Engineer: The target is a Fido domain-containing protein from Peptoniphilus.

Target sequence: MRYISAKEVIKIQEKLIKRYGGSYGIREMNLLNSSIESVFQTFDGEELYPNILDKIIQISYSLIKNHCFIDGNKRIGIMILLYLLEINEVKHNLTNEDLIEIGLKVASGEMDKTNFKKIIEDNIR

Starting nanobody sequence: QLQLVESGGGLVQAGGSMRLSCAASRNTEFGLMGWHRQAPGKQRELVAKIVLSEIFYADSVKGRFTISRDNTKNTVYLQMNSLKVEDTAVYYCAAREELRGKLYWGQGTQVTVSS

A model of the two together, with the target as the first chain:
Amino acid sequence: MRYISAKEVIKIQEKLIKRYGGSYGIREMNLLNSSIESVFQTFDGEELYPNILDKIIQISYSLIKNHCFIDGNKRIGIMILLYLLEINEVKHNLTNEDLIEIGLKVASGEMDKTNFKKIIEDNIR
Amino acid sequence: QLQLVESGGGLVQAGGSMRLSCAASRNTEFGLMGWHRQAPGKQRELVAKIVLSEIFYADSVKGRFTISRDNTKNTVYLQMNSLKVEDTAVYYCAAREELRGKLYWGQGTQVTVSS
């Protein structure tokens, strides 16, 4: 799997703030680290998120939900979703309207992880 | 609308080198820029792309071609070395301003490698 580090996510957030405005900064560094690194954890020698798409979905969901940054958490989570799909060569047909809706509903709590996962999986080609 | 203008194509002997350029009308730093090619009678295929900071090459060009980007000029380059007759194609610049939305294409530039 091609993946992204917490340092790379931080650089992306800084660039997004520079372009779109808002406040730089990390609210919860440990939560940022766990949002990315926990998908590689094992239990009894088995990965908790065994396939690449499950890892991508979990990272993206966590980044939207966990408010790791002062600003840009929705935008970061959606951008990381799209980045990880692209660099791992996972084709999809998610529209801009889909992505706006997903970001808003996940952030508000209206969409849980099960529904998020289903929407992403249904749009994989 | 994101507009892309390719330049630098032409005729070159096998074993030679050529550099393609593609200028974008807007900043694509947070998006994708890359090169595809289409030989006569074949499907368009990826040659190289830059996705944020990650670079990808088709196996057929790995080690011979180098993609790079100058964000101050909104320009992506393809340096093509050790060219082969099989590299003959129309080369298209492709870009997405961000990692979402429509993929935009340039008009293409012909590269012809003669033996």

Analyst: All structures and binding effects here are model predictions, not experimental findings.

Engineer: What is the expected outcome of F30->H with L99->Y in the binder?

Analyst: Probably much weaker binding. In CDR1, F30 lies against target K15, L16, R19 and M79, while L99 in CDR3 meets target L82 and Y83. The mutant has no reliable pose. Disturbed hydrophobic packing is a plausible cause, but neither substitution can be singled out.

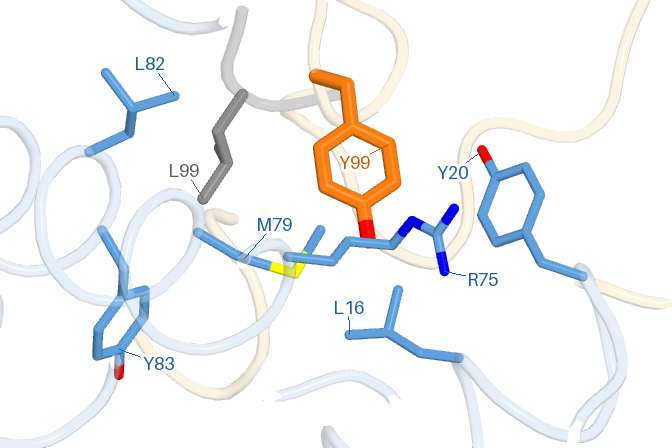
Binder L99->Y overlaid on the reference pose near target L82 and Y83, with the old side chain gray, the new one orange and target residues blue. The close-ups each come from a single predicted structure, whose polar contacts are dashed; the discussion ignores those that don't recur across predictions.

Engineer: How does F30->D with V51->F rank against the reference, our best design so far?

Analyst: The reference, still the starting sequence, is predicted to bind far more strongly. V51 in CDR2 nestles against target Y83, E86 and I87. Phenylalanine may crowd that spot while aspartate removes the ring at binder position 30, but the mutant cannot be placed with confidence.

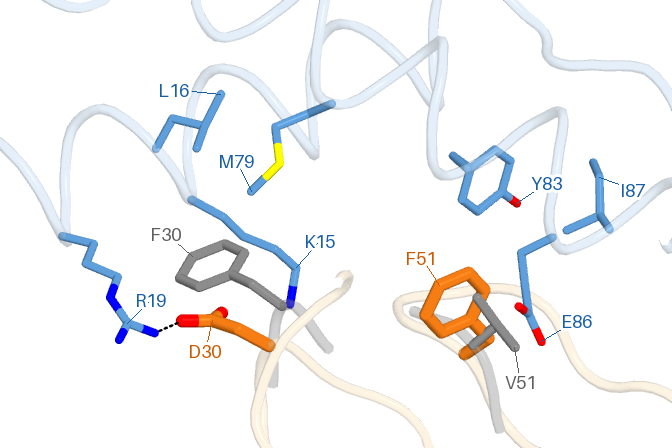
Binder F30->D and V51->F with target K15, R19, Y83 and I87.

Engineer: Is F30->Q with K49->S likely to strengthen binding?

Analyst: No, it probably weakens it greatly. Besides the ring, the binder gives up the CDR2 lysine that forms a salt bridge with target E86, a role serine cannot fill. No dependable pose emerges, and either loss could contribute.

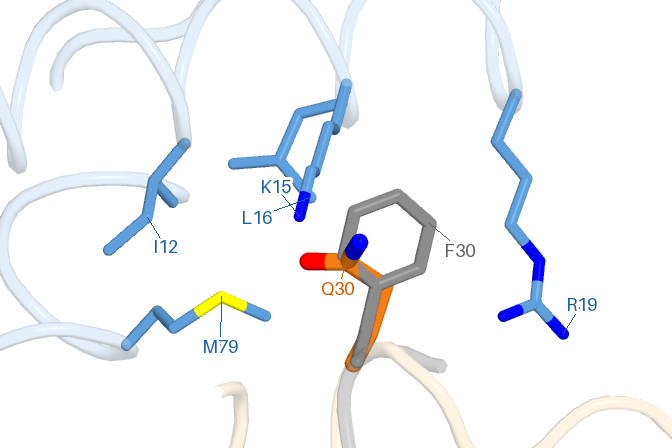
Binder F30->Q overlaid on the reference pose near target K15, L16, R19 and M79.

Engineer: How would you characterise S53->D?

Analyst: Predicted binding is unchanged. S53 in CDR2 only grazes target Y83, whereas aspartate forms salt bridges with target K11 and K15. Binder E29 also pairs with target R19. The cost of stripping water from these charges may offset their attraction.

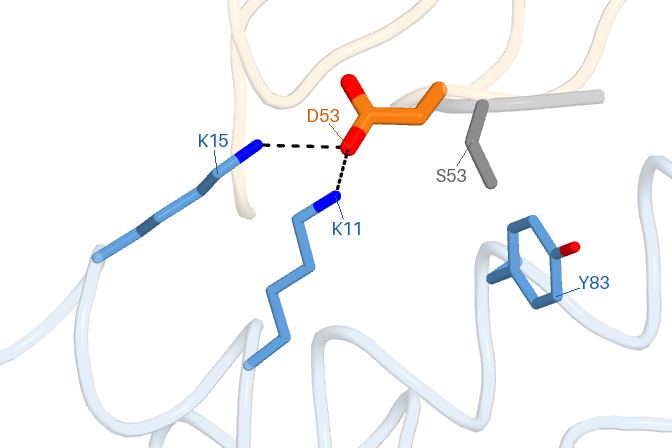
Binder S53->D with target K11, K15 and Y83.

Engineer: Can F30->D with F56->Y out-bind the reference?

Analyst: No, the prediction is a tie. Binder D30 trades the ring's broad packing for contact and a salt bridge with target R19. In CDR2, F56 rests on target R2 and I87; tyrosine keeps I87 and hydrogen-bonds to target Y83. Binder K49 gains a salt bridge with target E89. F30 is thus replaceable in this combination, possibly because the new polar contacts compensate.

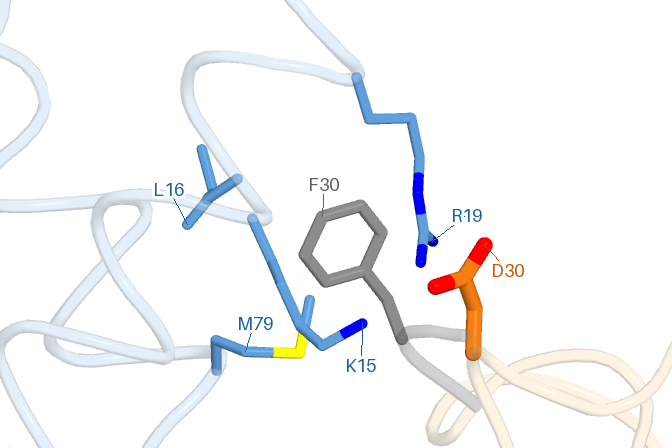
Binder F30->D with target K15, L16, R19 and M79.

Engineer: What should we expect from L32->A?

Analyst: Probably unchanged binding. L32 in CDR1 touches target E86, while alanine makes no lasting contact, and binder E54 gains a salt bridge with target R2. The leucine's bulk seems dispensable.

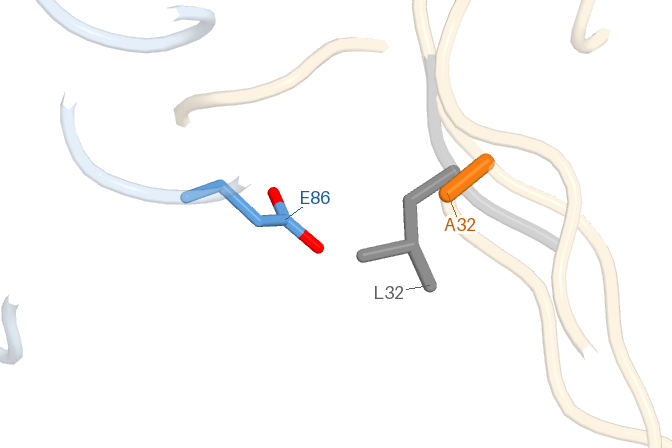
Binder L32->A with target E86.

Engineer: Which binds more strongly, R100->S or the reference?

Analyst: Neither; they are predicted to be equivalent. R100 in CDR3 lies along target N96 and L99, and serine keeps only N96. Other contacts shift, with binder E98 pairing with target R19 and binder V51 leaving target E86, so gains and losses may cancel.

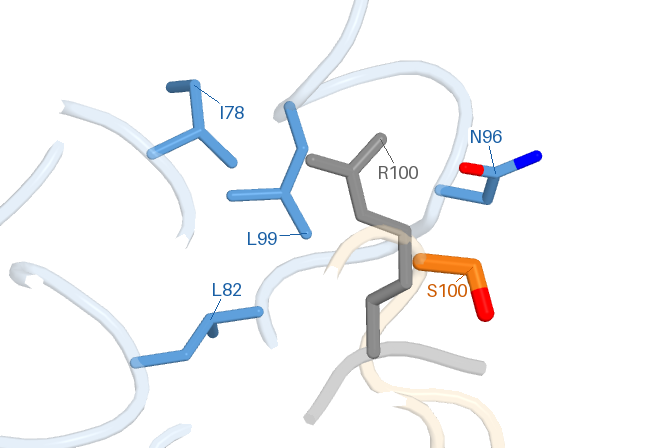
Binder R100->S with target L82, N96 and L99.

Engineer: Is R100->M likely to strengthen binding?

Analyst: No, it is probably neutral. Methionine keeps the arginine's contacts and adds target L82 and T95. A flexible nonpolar chain suits these leucines, yet the wider contact brings no computed advantage.

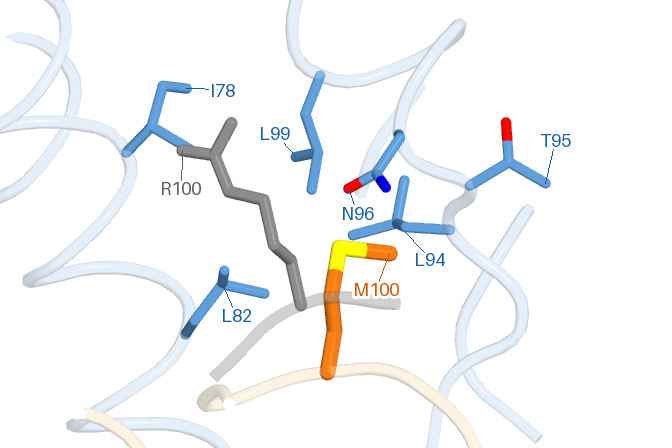
Binder R100->M with target L82, T95, N96 and L99.

Engineer: How would you describe the outcome of E54->G?

Analyst: Improved binding is predicted, and this mutant becomes the reference. E54 in CDR2 contacts target Y83 and I87 but puts its negative charge near target E8. Glycine merely brushes Y83. Relief of that repulsion may outweigh the lost packing, and backbone freedom could help too, although binder R69 now sits near the like-charged target K15.

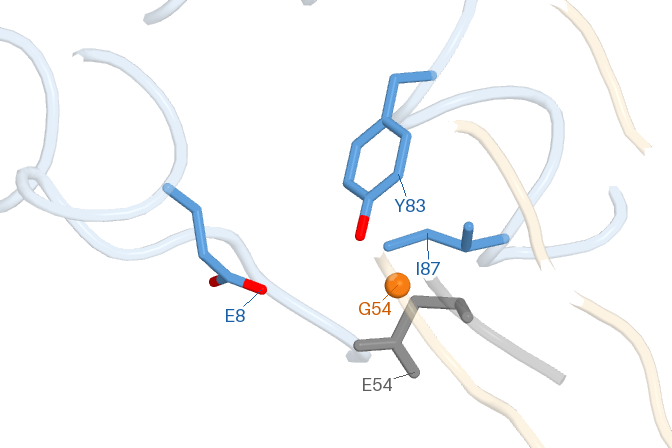
Binder E54->G with target E8, Y83 and I87.

Engineer: Can L32->F with V51->S out-bind this reference?

Analyst: No, it is predicted to fall far short, with no trustworthy pose. Binder L32 and V51 both touch target E86, and V51 also meets target Y83 and I87. Phenylalanine may be too bulky, or serine too small and polar; their effects cannot be separated.

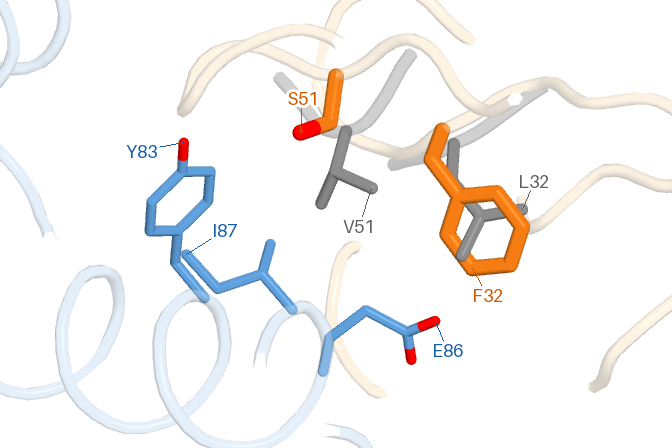
Binder L32->F and V51->S overlaid on the reference pose near target Y83, E86 and I87.

Engineer: What is the expected outcome of S53->D with R100->S?

Analyst: Probably improved binding, and both carry forward. Binder position 53 goes from no stable contact to a salt bridge with target K15. Binder S100 retains the hydrogen bond that arginine makes to target N96 in this reference, and rests against target L82 instead of N96 and L99. Each substitution alone is neutral in the starting design, so the gain may need the pairing or G54. Perhaps D53 is more useful without an acidic neighbour.

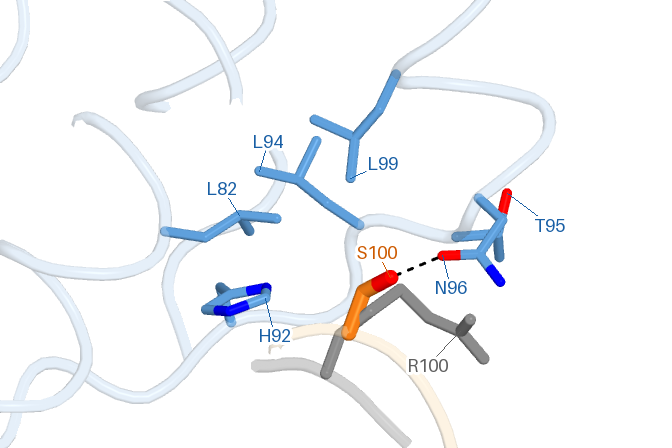
Binder R100->S with target L82, N96 and L99.

Engineer: How does L32->A with I55->P rank against the reference?

Analyst: The mutant is predicted to be stronger and becomes the reference. Binder A32 keeps leucine's contact with target E86, which binder L99 now also reaches. Neither isoleucine nor proline at position 55 in CDR2 steadily touches the target, so contacts explain little. Proline might stiffen the loop, but its effect is not isolated.

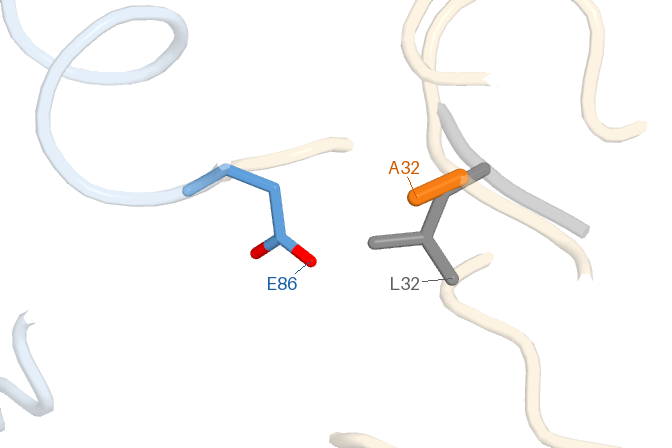
Binder L32->A with target E86.

Engineer: Is R96->T likely to strengthen binding?

Analyst: No, it probably weakens it severely. R96 in CDR3 forms a salt bridge with target E86, which short, uncharged threonine cannot replace. No reliable pose remains, suggesting that this charge pair anchors the interface.

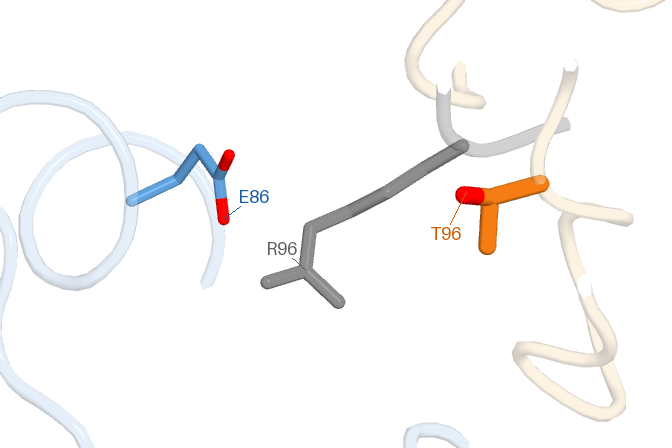
Binder R96->T with target E86.

Engineer: How would you characterise L52->K?

Analyst: Predicted binding is greatly impaired. L52 in CDR2 sits in a hydrophobic patch formed by target I12, M79 and Y83. The mutant's placement is uncertain, but burying lysine's charge there would likely be costly.

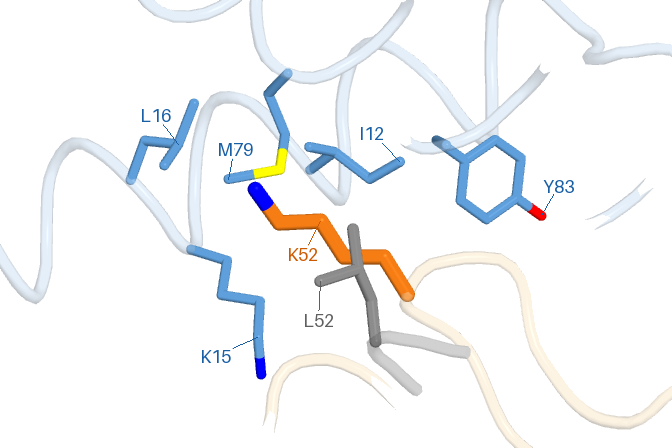
Binder L52->K overlaid on the reference pose near target I12, M79 and Y83.

Engineer: Can F30->D with F56->R out-bind the reference?

Analyst: No, it is expected to fall far short. Binder F30 covers target K15, L16 and R19, and binder F56 covers target R2, Y83 and I87. Both rings go, and no convincing pose is found. D30 is tolerated alongside Y56 in the starting design, which casts suspicion on placing arginine near target R2, though the backgrounds differ.

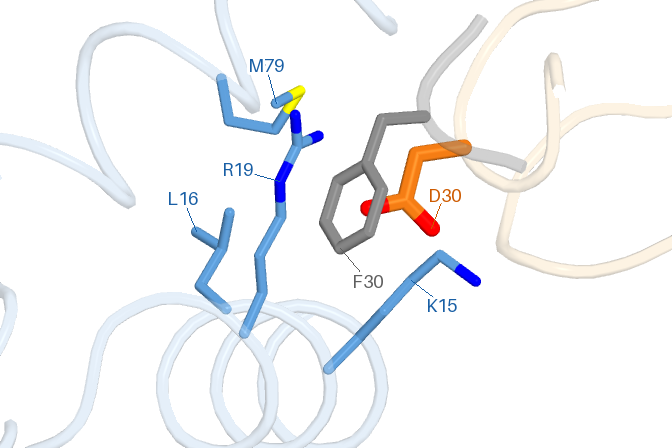
Binder F30->D overlaid on the reference pose near target K15, L16 and R19.

Engineer: What should we expect from D53->S with F56->Y?

Analyst: Probably much weaker binding. The binder loses the charge that pairs with target K15 and adds a hydroxyl to the ring against target R2, Y83 and I87. Both S53 and Y56 are tolerated in other backgrounds, and without a dependable pose the size of the drop is unexplained.

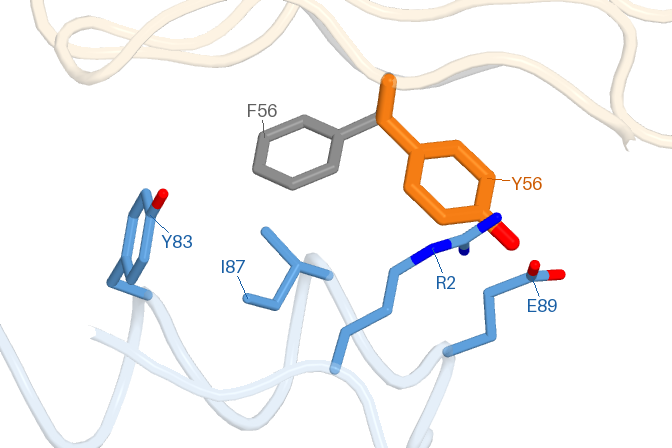
Binder F56->Y overlaid on the reference pose near target R2, Y83 and I87.

Engineer: Which design ranks best overall?

Analyst: The one carrying L32->A, S53->D, E54->G, I55->P and R100->S, which is predicted to bind far better than the start.

Its sequence: QLQLVESGGGLVQAGGSMRLSCAASRNTEFGAMGWHRQAPGKQRELVAKIVLDGPFYADSVKGRFTISRDNTKNTVYLQMNSLKVEDTAVYYCAAREELSGKLYWGQGTQVTVSS

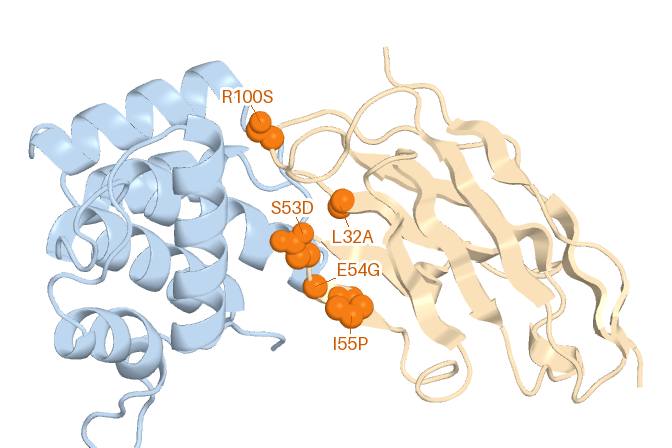
The whole final complex, with the target pale blue, the binder pale orange and side chains that differ from the start as orange spheres.

Engineer: What does this target want from a binder?

Analyst: The predictions favor hydrophobic packing on the target's helices, ringed by complementary charges. Binder V51, L52 and L99 supply aliphatic side chains that together cover target I12, M79, L82, Y83 and I87. Phenylalanines at binder positions 30 and 56 extend that packing, although aspartate and tyrosine together match them in the starting design.

Target E86 pairs with positive side chains at binder positions 49 and 96, with the clearest evidence for R96. Target K15 and R19 pair with acidic ones, binder E29, D53 and E98. Small residues suffice at binder positions 32 and 100, and glycine is favored over glutamate at 54. The benefits of A32 with P55, and of D53 with S100, appear only as pairs.

In the binder, the predictions argue against an acidic side chain near target E8, lysine at 52 and loss of R96. Less certainly, since the evidence comes from paired substitutions, they also disfavor bulky or polar residues at 51 and a positive charge at 56.